Biochemist: This site on the DUF6883 domain-containing protein from Lactiplantibacillus sp. 231-9 mixes greasy side chains with charged ones. How does a binder cover the first kind while accommodating the second?

The target: MSEFIDKKHMPDFDKIQEMKYNRTKDWCNLHLDYLRQNRLKNHPELALPNLDNLDLPIAKFTKYLFNSISKKGWSKGSLIVSKLGINADNYQKLQNIIMDSASKYPAIAKGSNKQGKLYQQNIIVYDKDNRATNMLVGWIDDHGSTRMTTAYIEEARDGH

The starting minibinder, 63 residues long: SNEEIKQELQEAIAALLIELEEAQEDMPMSESDAEKKEEKISRIRERIAELLARLEEVEKEMQ

A model of the two together, with the target as the first chain:
Amino acid sequence: MSEFIDKKHMPDFDKIQEMKYNRTKDWCNLHLDYLRQNRLKNHPELALPNLDNLDLPIAKFTKYLFNSISKKGWSKGSLIVSKLGINADNYQKLQNIIMDSASKYPAIAKGSNKQGKLYQQNIIVYDKDNRATNMLVGWIDDHGSTRMTTAYIEEARDGH
Amino acid sequence: SNEEIKQELQEAIAALLIELEEAQEDMPMSESDAEKKEEKISRIRERIAELLARLEEVEKEMQ
């Protein structure tokens, strides 16, 4: 029956829309990568403070992001696992990506708390399909040591 | 001319990329604000996709 063959051979319109969204997202992130690095080049005052004294605590990766018991951390870490293939067994890979990215992108001041000055840094990482993906990294400048407070992929979950 | 349209599209896309970066820098203070941020980012990306499609059509006409 050709009608059902047509339905079986027709492009999946939901999949086609997902492919177009992912292509545009990748395109945008590649250009934001360039834009962000140029912004820092032209505005060196936006550099993350204390680049020679960064602290990426192992516990943030092993006990928070990649710990399935930690409800808050796992909601962030599970997306990192599924998109980047990084987990508790190879967390050093993410640690290195964030370390290598820290000097490349602007850091935006987000106020202070009693421990120090807060910064947000949007970085570009590459997923398992080698597509450019936005990751938000949180930092605190705690008396001359800049410590990572969080990292997560910012994505709309439904329909995208 | 097609060259003028191409340049206008490129400038519009560049402006939308700046808007996208500014939207991503906004820190949400609640889950409702985070949903609004994600919706805004999605709309900007959709507008960029539309302009990219128009740019592709113009570039084909110039070949």

Structural biologist: It lays two helices, joined by a loop, across the site. Every structure and binding change here is a computed prediction rather than an observation. Each mutant is compared with the parent, the best design so far, and swaps are always in the binder.

Biochemist: Take aspartate in place of Glu25 and glutamate in place of Met27. Glu25 pairs with target Arg39 and rests on Ile108, and both contact target Lys110. Weaker or stronger?

Structural biologist: Much weaker, by prediction, with no reliable pose. The shorter acid may miss Arg39, or the loop may need an oily side chain.

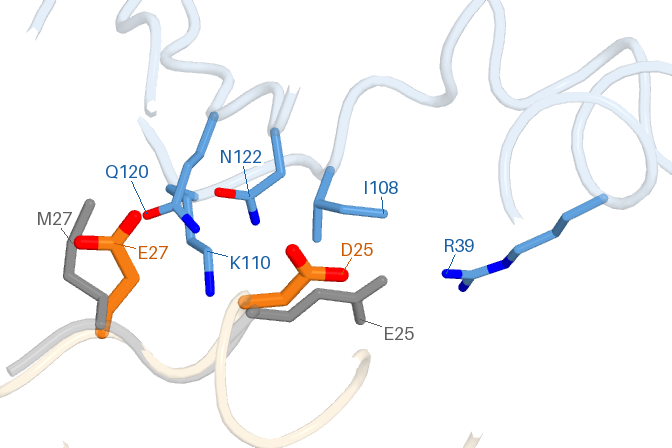
Aspartate 25 and glutamate 27 overlaid on the parent's pose near target Arg39 and Lys110, with old side chains gray, new ones orange and target residues blue. Dashes in these pictures mark polar contacts in a single prediction; only those that persist from model to model count as bonds in the text.

Biochemist: Where do we stand with glutamine in place of Met27 and aspartate in place of Glu38? The old residues touch target Lys110 and Glu155, respectively.

Structural biologist: Far behind the parent in the model, which cannot place it convincingly. Both mutants so far make position 27 polar, a possible shared cause.

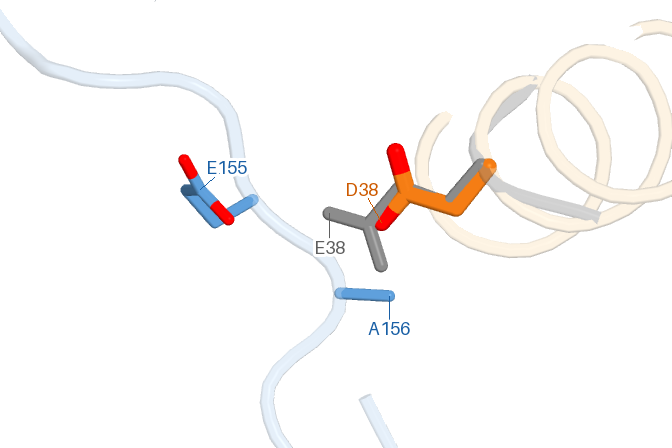
Aspartate 38 overlaid on the parent's pose near target Glu155.

Biochemist: Leu20 covers target Cys28 and Leu32, and Glu21 pairs with Arg36. What do glutamine in place of Leu20 and arginine in place of Glu21 do?

Structural biologist: They erode predicted binding badly, leaving the pose uncertain. A greasy contact turns polar, and a positive charge would presumably face the target's arginine.

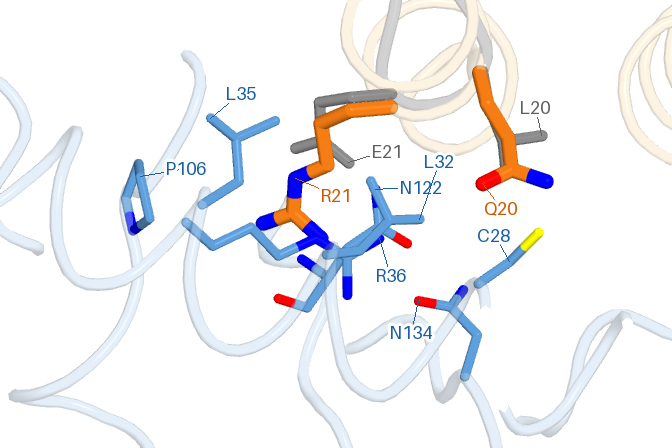
Glutamine 20 and arginine 21 overlaid on the parent's pose near target Leu32 and Arg36.

Biochemist: Lys37 forms a salt bridge with target Glu154, and Ile48 lies against Trp27 and Cys28. With alanine in place of Lys37 and leucine in place of Ile48, stronger or weaker?

Structural biologist: Predicted weaker, with no dependable pose. Alanine cannot make that bridge, and leucine's different branching may fit less well.

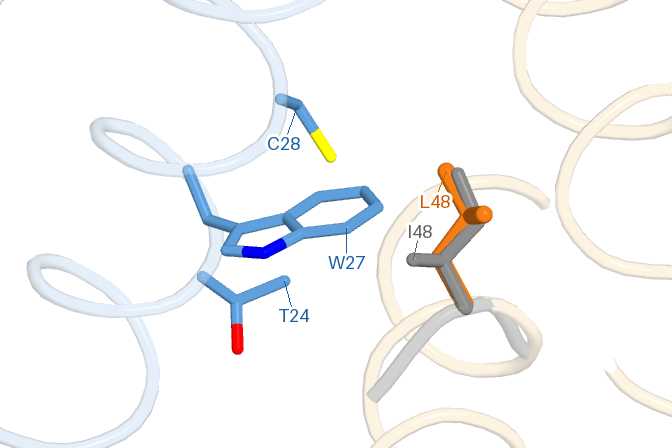
Leucine 48 overlaid on the parent's pose near target Trp27 and Cys28.

Biochemist: How do serine in place of Leu17 and arginine in place of Glu25 compare? Leu17 covers target Trp27, Cys28 and His31, while Glu25 pairs with Arg39.

Structural biologist: Far behind in the prediction, and the pose is doubtful. Serine probably leaves the patch uncovered, and arginine may repel the target's Arg39.

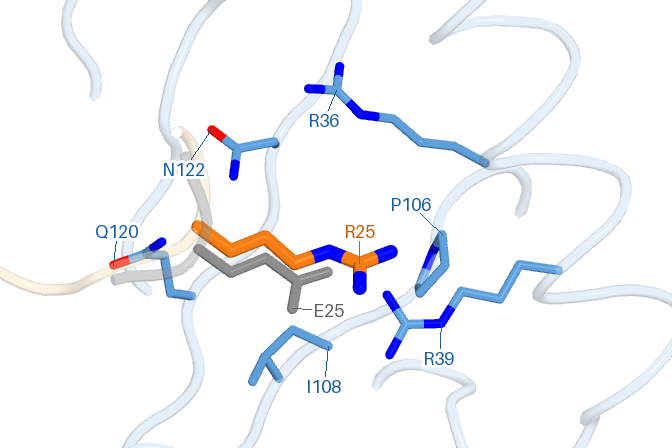
Arginine 25 overlaid on the parent's pose near target Arg39 and Ile108.

Biochemist: What changes with lysine in place of Glu11, which has no lasting contact, and glycine in place of Glu38, which touches target Glu155?

Structural biologist: They boost predicted binding, so this becomes the parent. Neither new residue holds a contact, and binder Gln24 loses a backbone hydrogen bond to target Gln120. Removing an acid beside Glu155 may ease repulsion, but that is inference.

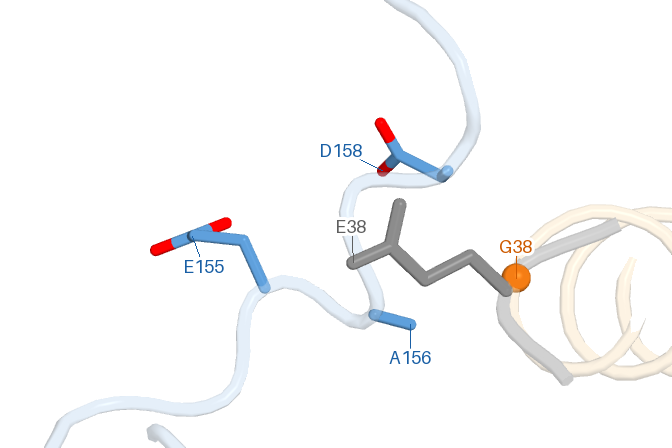
Glycine in place of Glu38, near target Glu155 and Asp158.

Biochemist: Glu21 and Gln24 both hold target Arg36, by salt bridge and hydrogen bond. Is binding weaker or stronger with threonine in place of Glu21 and asparagine in place of Gln24?

Structural biologist: Much weaker, as computed, without a trustworthy pose. Losing the charge and shortening both side chains probably loosens that hold.

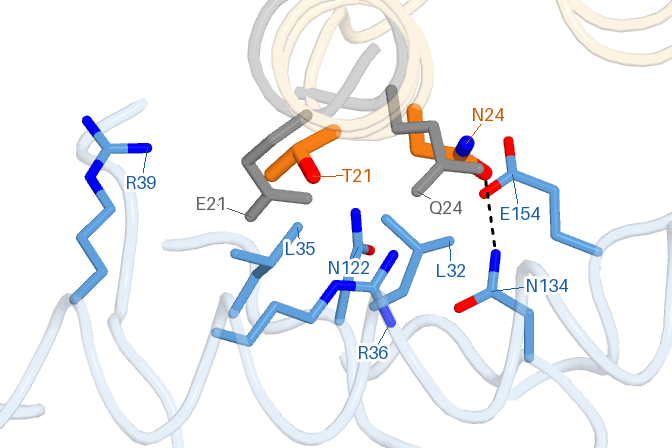
Threonine 21 and asparagine 24, with target Arg36 and Arg39.

Biochemist: And where does threonine in place of both Glu21 and Gln24, those same Arg36 partners, stand?

Structural biologist: Far behind, in the model. Thr24 hydrogen-bonds to target Arg36 and touches Leu32, but Thr21 only grazes Leu32 and Leu35. The hydrogen bond apparently cannot compensate for the missing salt bridge.

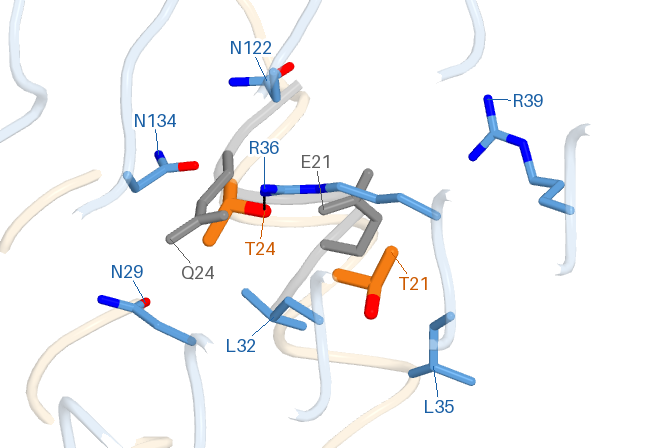
Threonines 21 and 24, with target Leu32 and Arg36.

Biochemist: Ile13 rests on target Trp27, and Ala49 on Thr24. What is the effect of leucine in place of Ile13 and valine in place of Ala49?

Structural biologist: A steep fall in predicted binding. Leu13 hardly reaches Trp27, while Val49 stays on Thr24 and its binder neighbors gain contacts. These changes don't readily explain so large a loss.

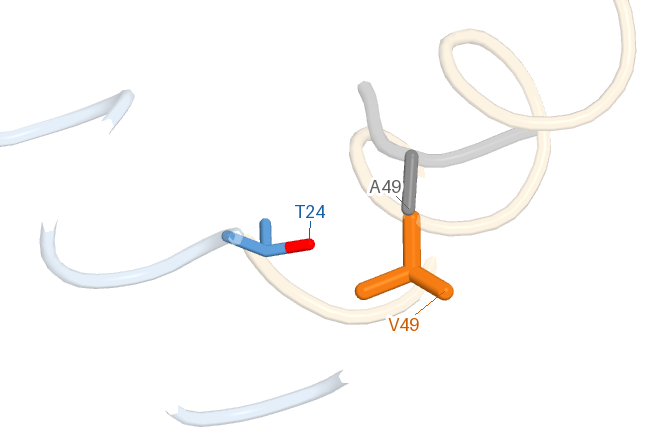
Valine in place of Ala49, beside target Thr24.

Biochemist: Leu17 now covers target Trp27, His31 and Leu35, and Ala34 has no regular partner. Glutamine in place of each: weaker or stronger?

Structural biologist: Much weaker is the prediction, with no settled pose. Like serine earlier, a polar residue at 17 probably suits this greasy patch poorly.

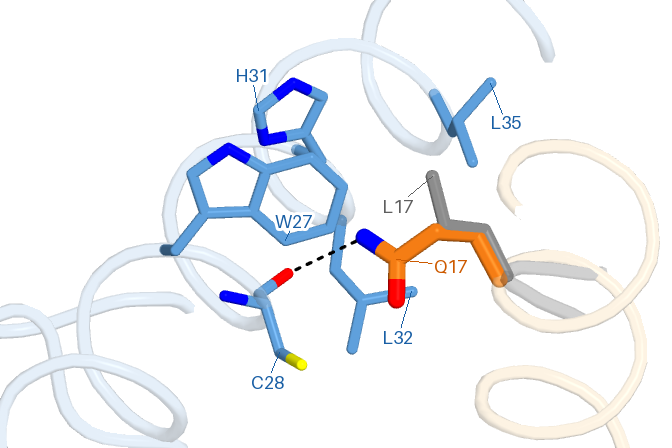
Glutamine in place of Leu17, near target Trp27, His31 and Leu35.

Biochemist: Where do tyrosine in place of Ile48 and isoleucine in place of Ala49 leave us? Ile48 meets target Trp27 and Cys28, and Ala49 meets Thr24.

Structural biologist: Far behind, computationally, and without a clear pose. Both are bulkier, so crowding against the target helix is plausible.

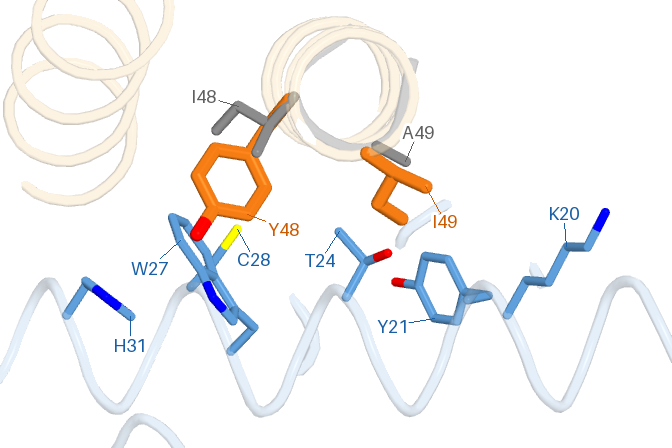
Tyrosine 48 and isoleucine 49 overlaid on the parent's pose near target Thr24 and Trp27.

Biochemist: Leu17 sits by target Trp27, and Glu25 by Arg39 and Ile108. What do histidine in place of Leu17 and phenylalanine in place of Glu25 do?

Structural biologist: They sharply erode predicted binding, and the placement is unreliable. Histidine is more polar than leucine, and phenylalanine cannot form a salt bridge; either could matter.

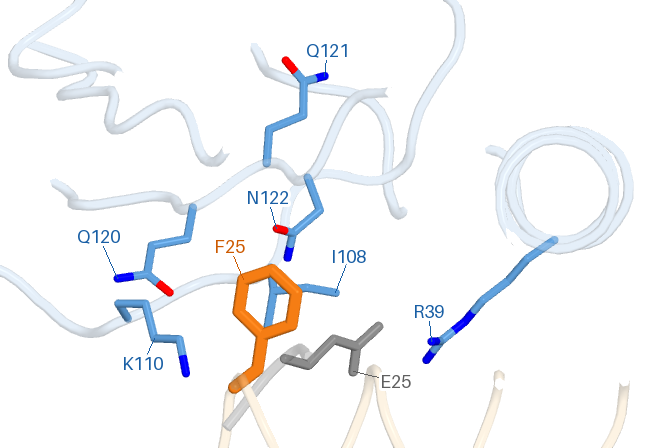
Phenylalanine in place of Glu25, near target Arg39 and Ile108.

Biochemist: Gln10 has no stable contact, and Arg45 lies against target Lys25. With glutamate in place of Gln10 and isoleucine in place of Arg45, weaker or stronger?

Structural biologist: Much stronger, by prediction, and this is the new parent. Ile45 nestles against target Tyr21, Thr24 and Lys25, while Glu10 stays unengaged. Binder Glu21 takes over target Arg39 from Glu25, and Gln24 gains a hydrogen bond to Asn29. Trading like-charge repulsion for nonpolar packing is the likely reason, though the swaps come together.

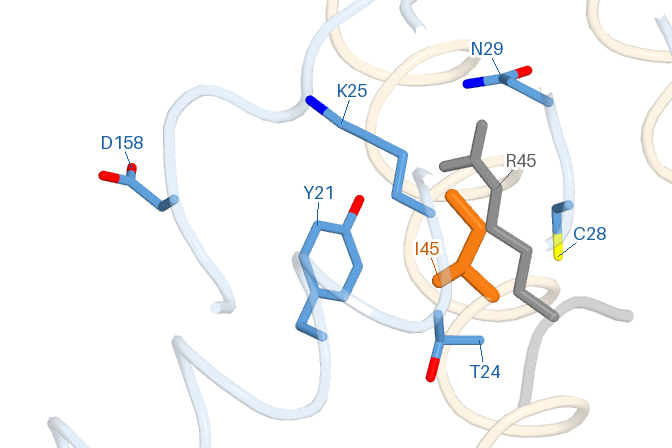
Isoleucine in place of Arg45, with target Tyr21, Thr24 and Lys25.

Biochemist: Leu20 covers target Cys28 and Leu32, and Glu21 now bridges Arg36 and Arg39. How do tryptophan in place of Leu20 and isoleucine in place of Glu21 rank?

Structural biologist: Far behind in the model, with no credible pose. Tryptophan may be too large, and isoleucine offers the arginines no countercharge.

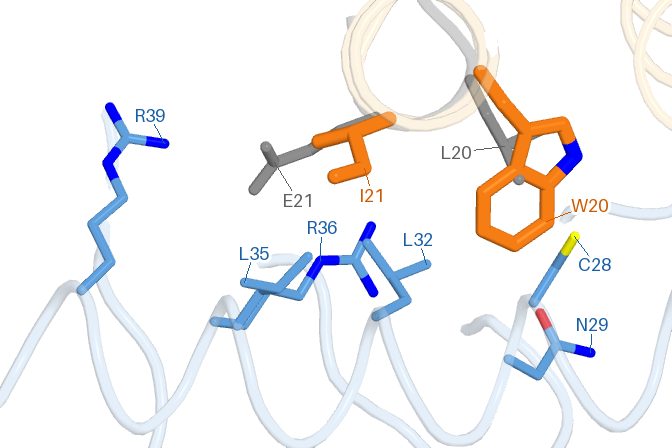
Tryptophan 20 and isoleucine 21, with target Cys28, Leu32 and Arg36.

Biochemist: What about glutamine in place of both Glu21, the arginines' partner, and Met27, which now lies on target Gln120 and Leu136?

Structural biologist: It lowers predicted binding. Gln21 keeps target Leu32 but loses both salt bridges, and Gln27 moves to Lys110. Binder Glu25 regains Arg39, apparently without making up for the lost charge and loop packing.

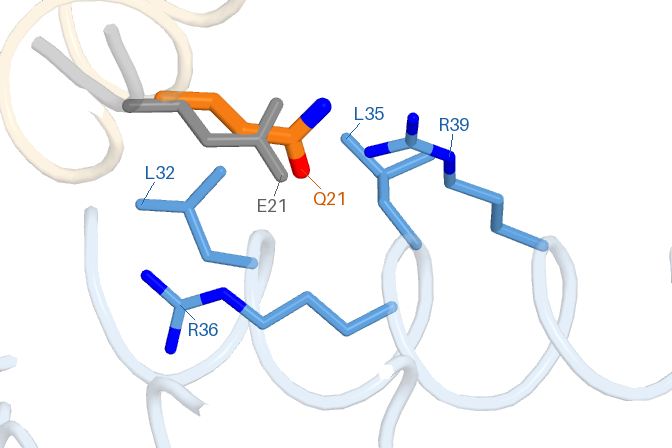
Glutamine in place of Glu21, near target Arg36 and Arg39.

Biochemist: Then aspartate in place of Glu21, between those arginines, and alanine in place of Ser42, which touches target Tyr21. Weaker or stronger?

Structural biologist: Predicted stronger, making it the parent. Asp21 keeps both salt bridges and Leu32, and Ala42 stays on Tyr21. Unchanged contacts don't explain the gain, although alanine generally favors helices.

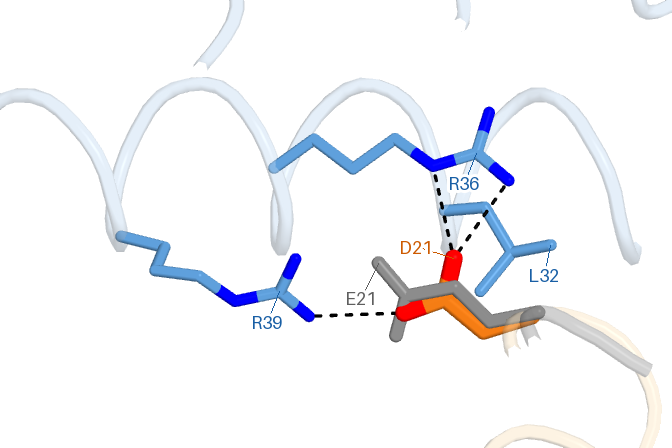
Aspartate in place of Glu21, with target Leu32, Arg36 and Arg39.

Biochemist: Gln24 hydrogen-bonds to target Asn29 and Arg36 and touches Asn134; Ile45 covers Tyr21, Thr24 and Lys25. Where does lysine in place of each stand?

Structural biologist: Far behind, as modelled, and the binder shifts. Lys24 only brushes target Lys110, Lys45 holds nothing steadily, and Leu17 leaves Trp27. Target Arg36 and Lys25 probably repel the new charges.

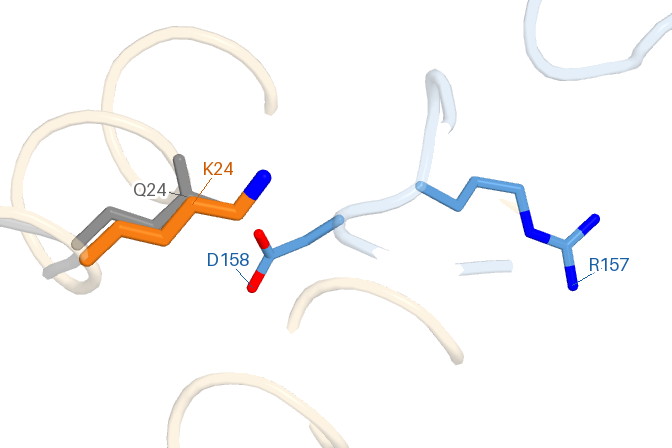
Lysine in place of Gln24, with the parent overlaid on the mutant's pose, near target Arg157 and Asp158.

Biochemist: How is binding affected by leucine in place of both Ile13, on target Trp27, and Gln24, with its hydrogen bonds?

Structural biologist: Predicted binding stays about level, so the parent remains. Leu13 skims Trp27; Leu24 loses those bonds but keeps target Asn134 and makes a backbone hydrogen bond with Asn122. New packing by binder Leu17 and Lys37 may offset the losses, which include Asp21's bridge to Arg39.

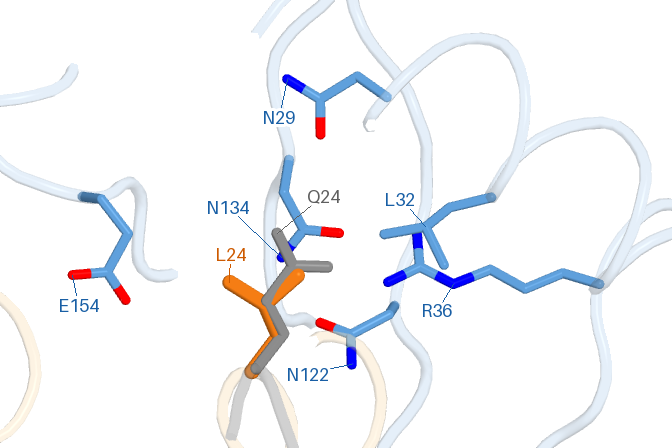
Leucine in place of Gln24, near target Asn122 and Asn134.

Biochemist: Lys37 now rests on target Tyr152, and Ile45 on Tyr21, Thr24 and Lys25. Arginine in place of Lys37 and phenylalanine in place of Ile45: weaker or stronger?

Structural biologist: Weaker, in the prediction. Arg37 keeps Tyr152, while Phe45 reaches target Cys28 and Glu154 but leaves Thr24. The ring may fit less snugly than isoleucine.

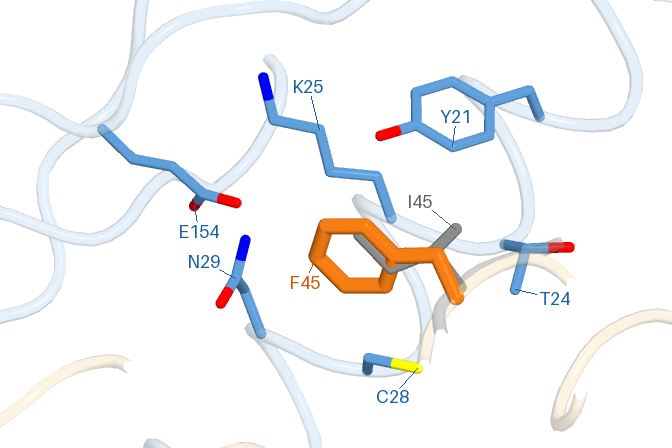
Phenylalanine in place of Ile45, with target Tyr21, Thr24 and Cys28.

Biochemist: Which design is best overall?

Structural biologist: The one carrying Glu10, Lys11, Asp21, Gly38, Ala42 and Ile45. It is predicted to bind far better than the start, with a confidently modelled interface.

Its sequence: SNEEIKQELEKAIAALLIELDEAQEDMPMSESDAEKKGEKIARIIERIAELLARLEEVEKEMQ

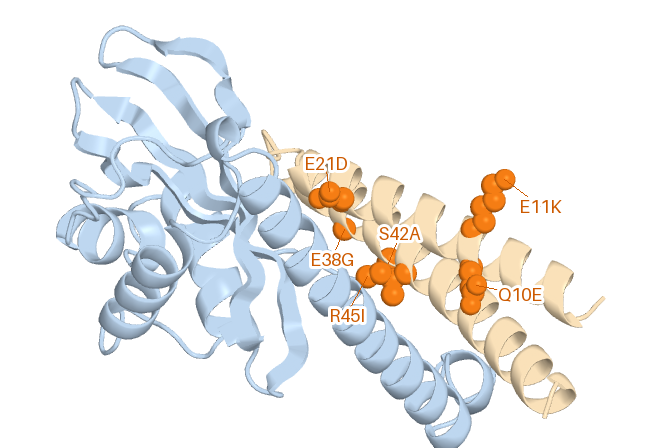
The final complex, target pale blue and binder pale orange, with side chains that differ from the start as orange spheres.

Biochemist: So what does this target want?

Structural biologist: Swaps always come in pairs, so single-position preferences are inferred. The predictions favor aliphatic side chains at binder positions 13, 17, 20, 48 and 52, covering target Trp27, Cys28 and Leu32. They favor isoleucine at 45 against target Tyr21, Thr24 and Lys25, with small alanines at 42 and 49. Position 21 needs an acid for target Arg36 and Arg39, while 24 can hydrogen-bond or apparently take leucine. Glu25 and Met27 are best kept against the target's strands. The predictions disfavor positive charge at 21, 24, 25 or 45, polar residues at 17, 20 or 27, and extra bulk at 20, 45, 48 or 49.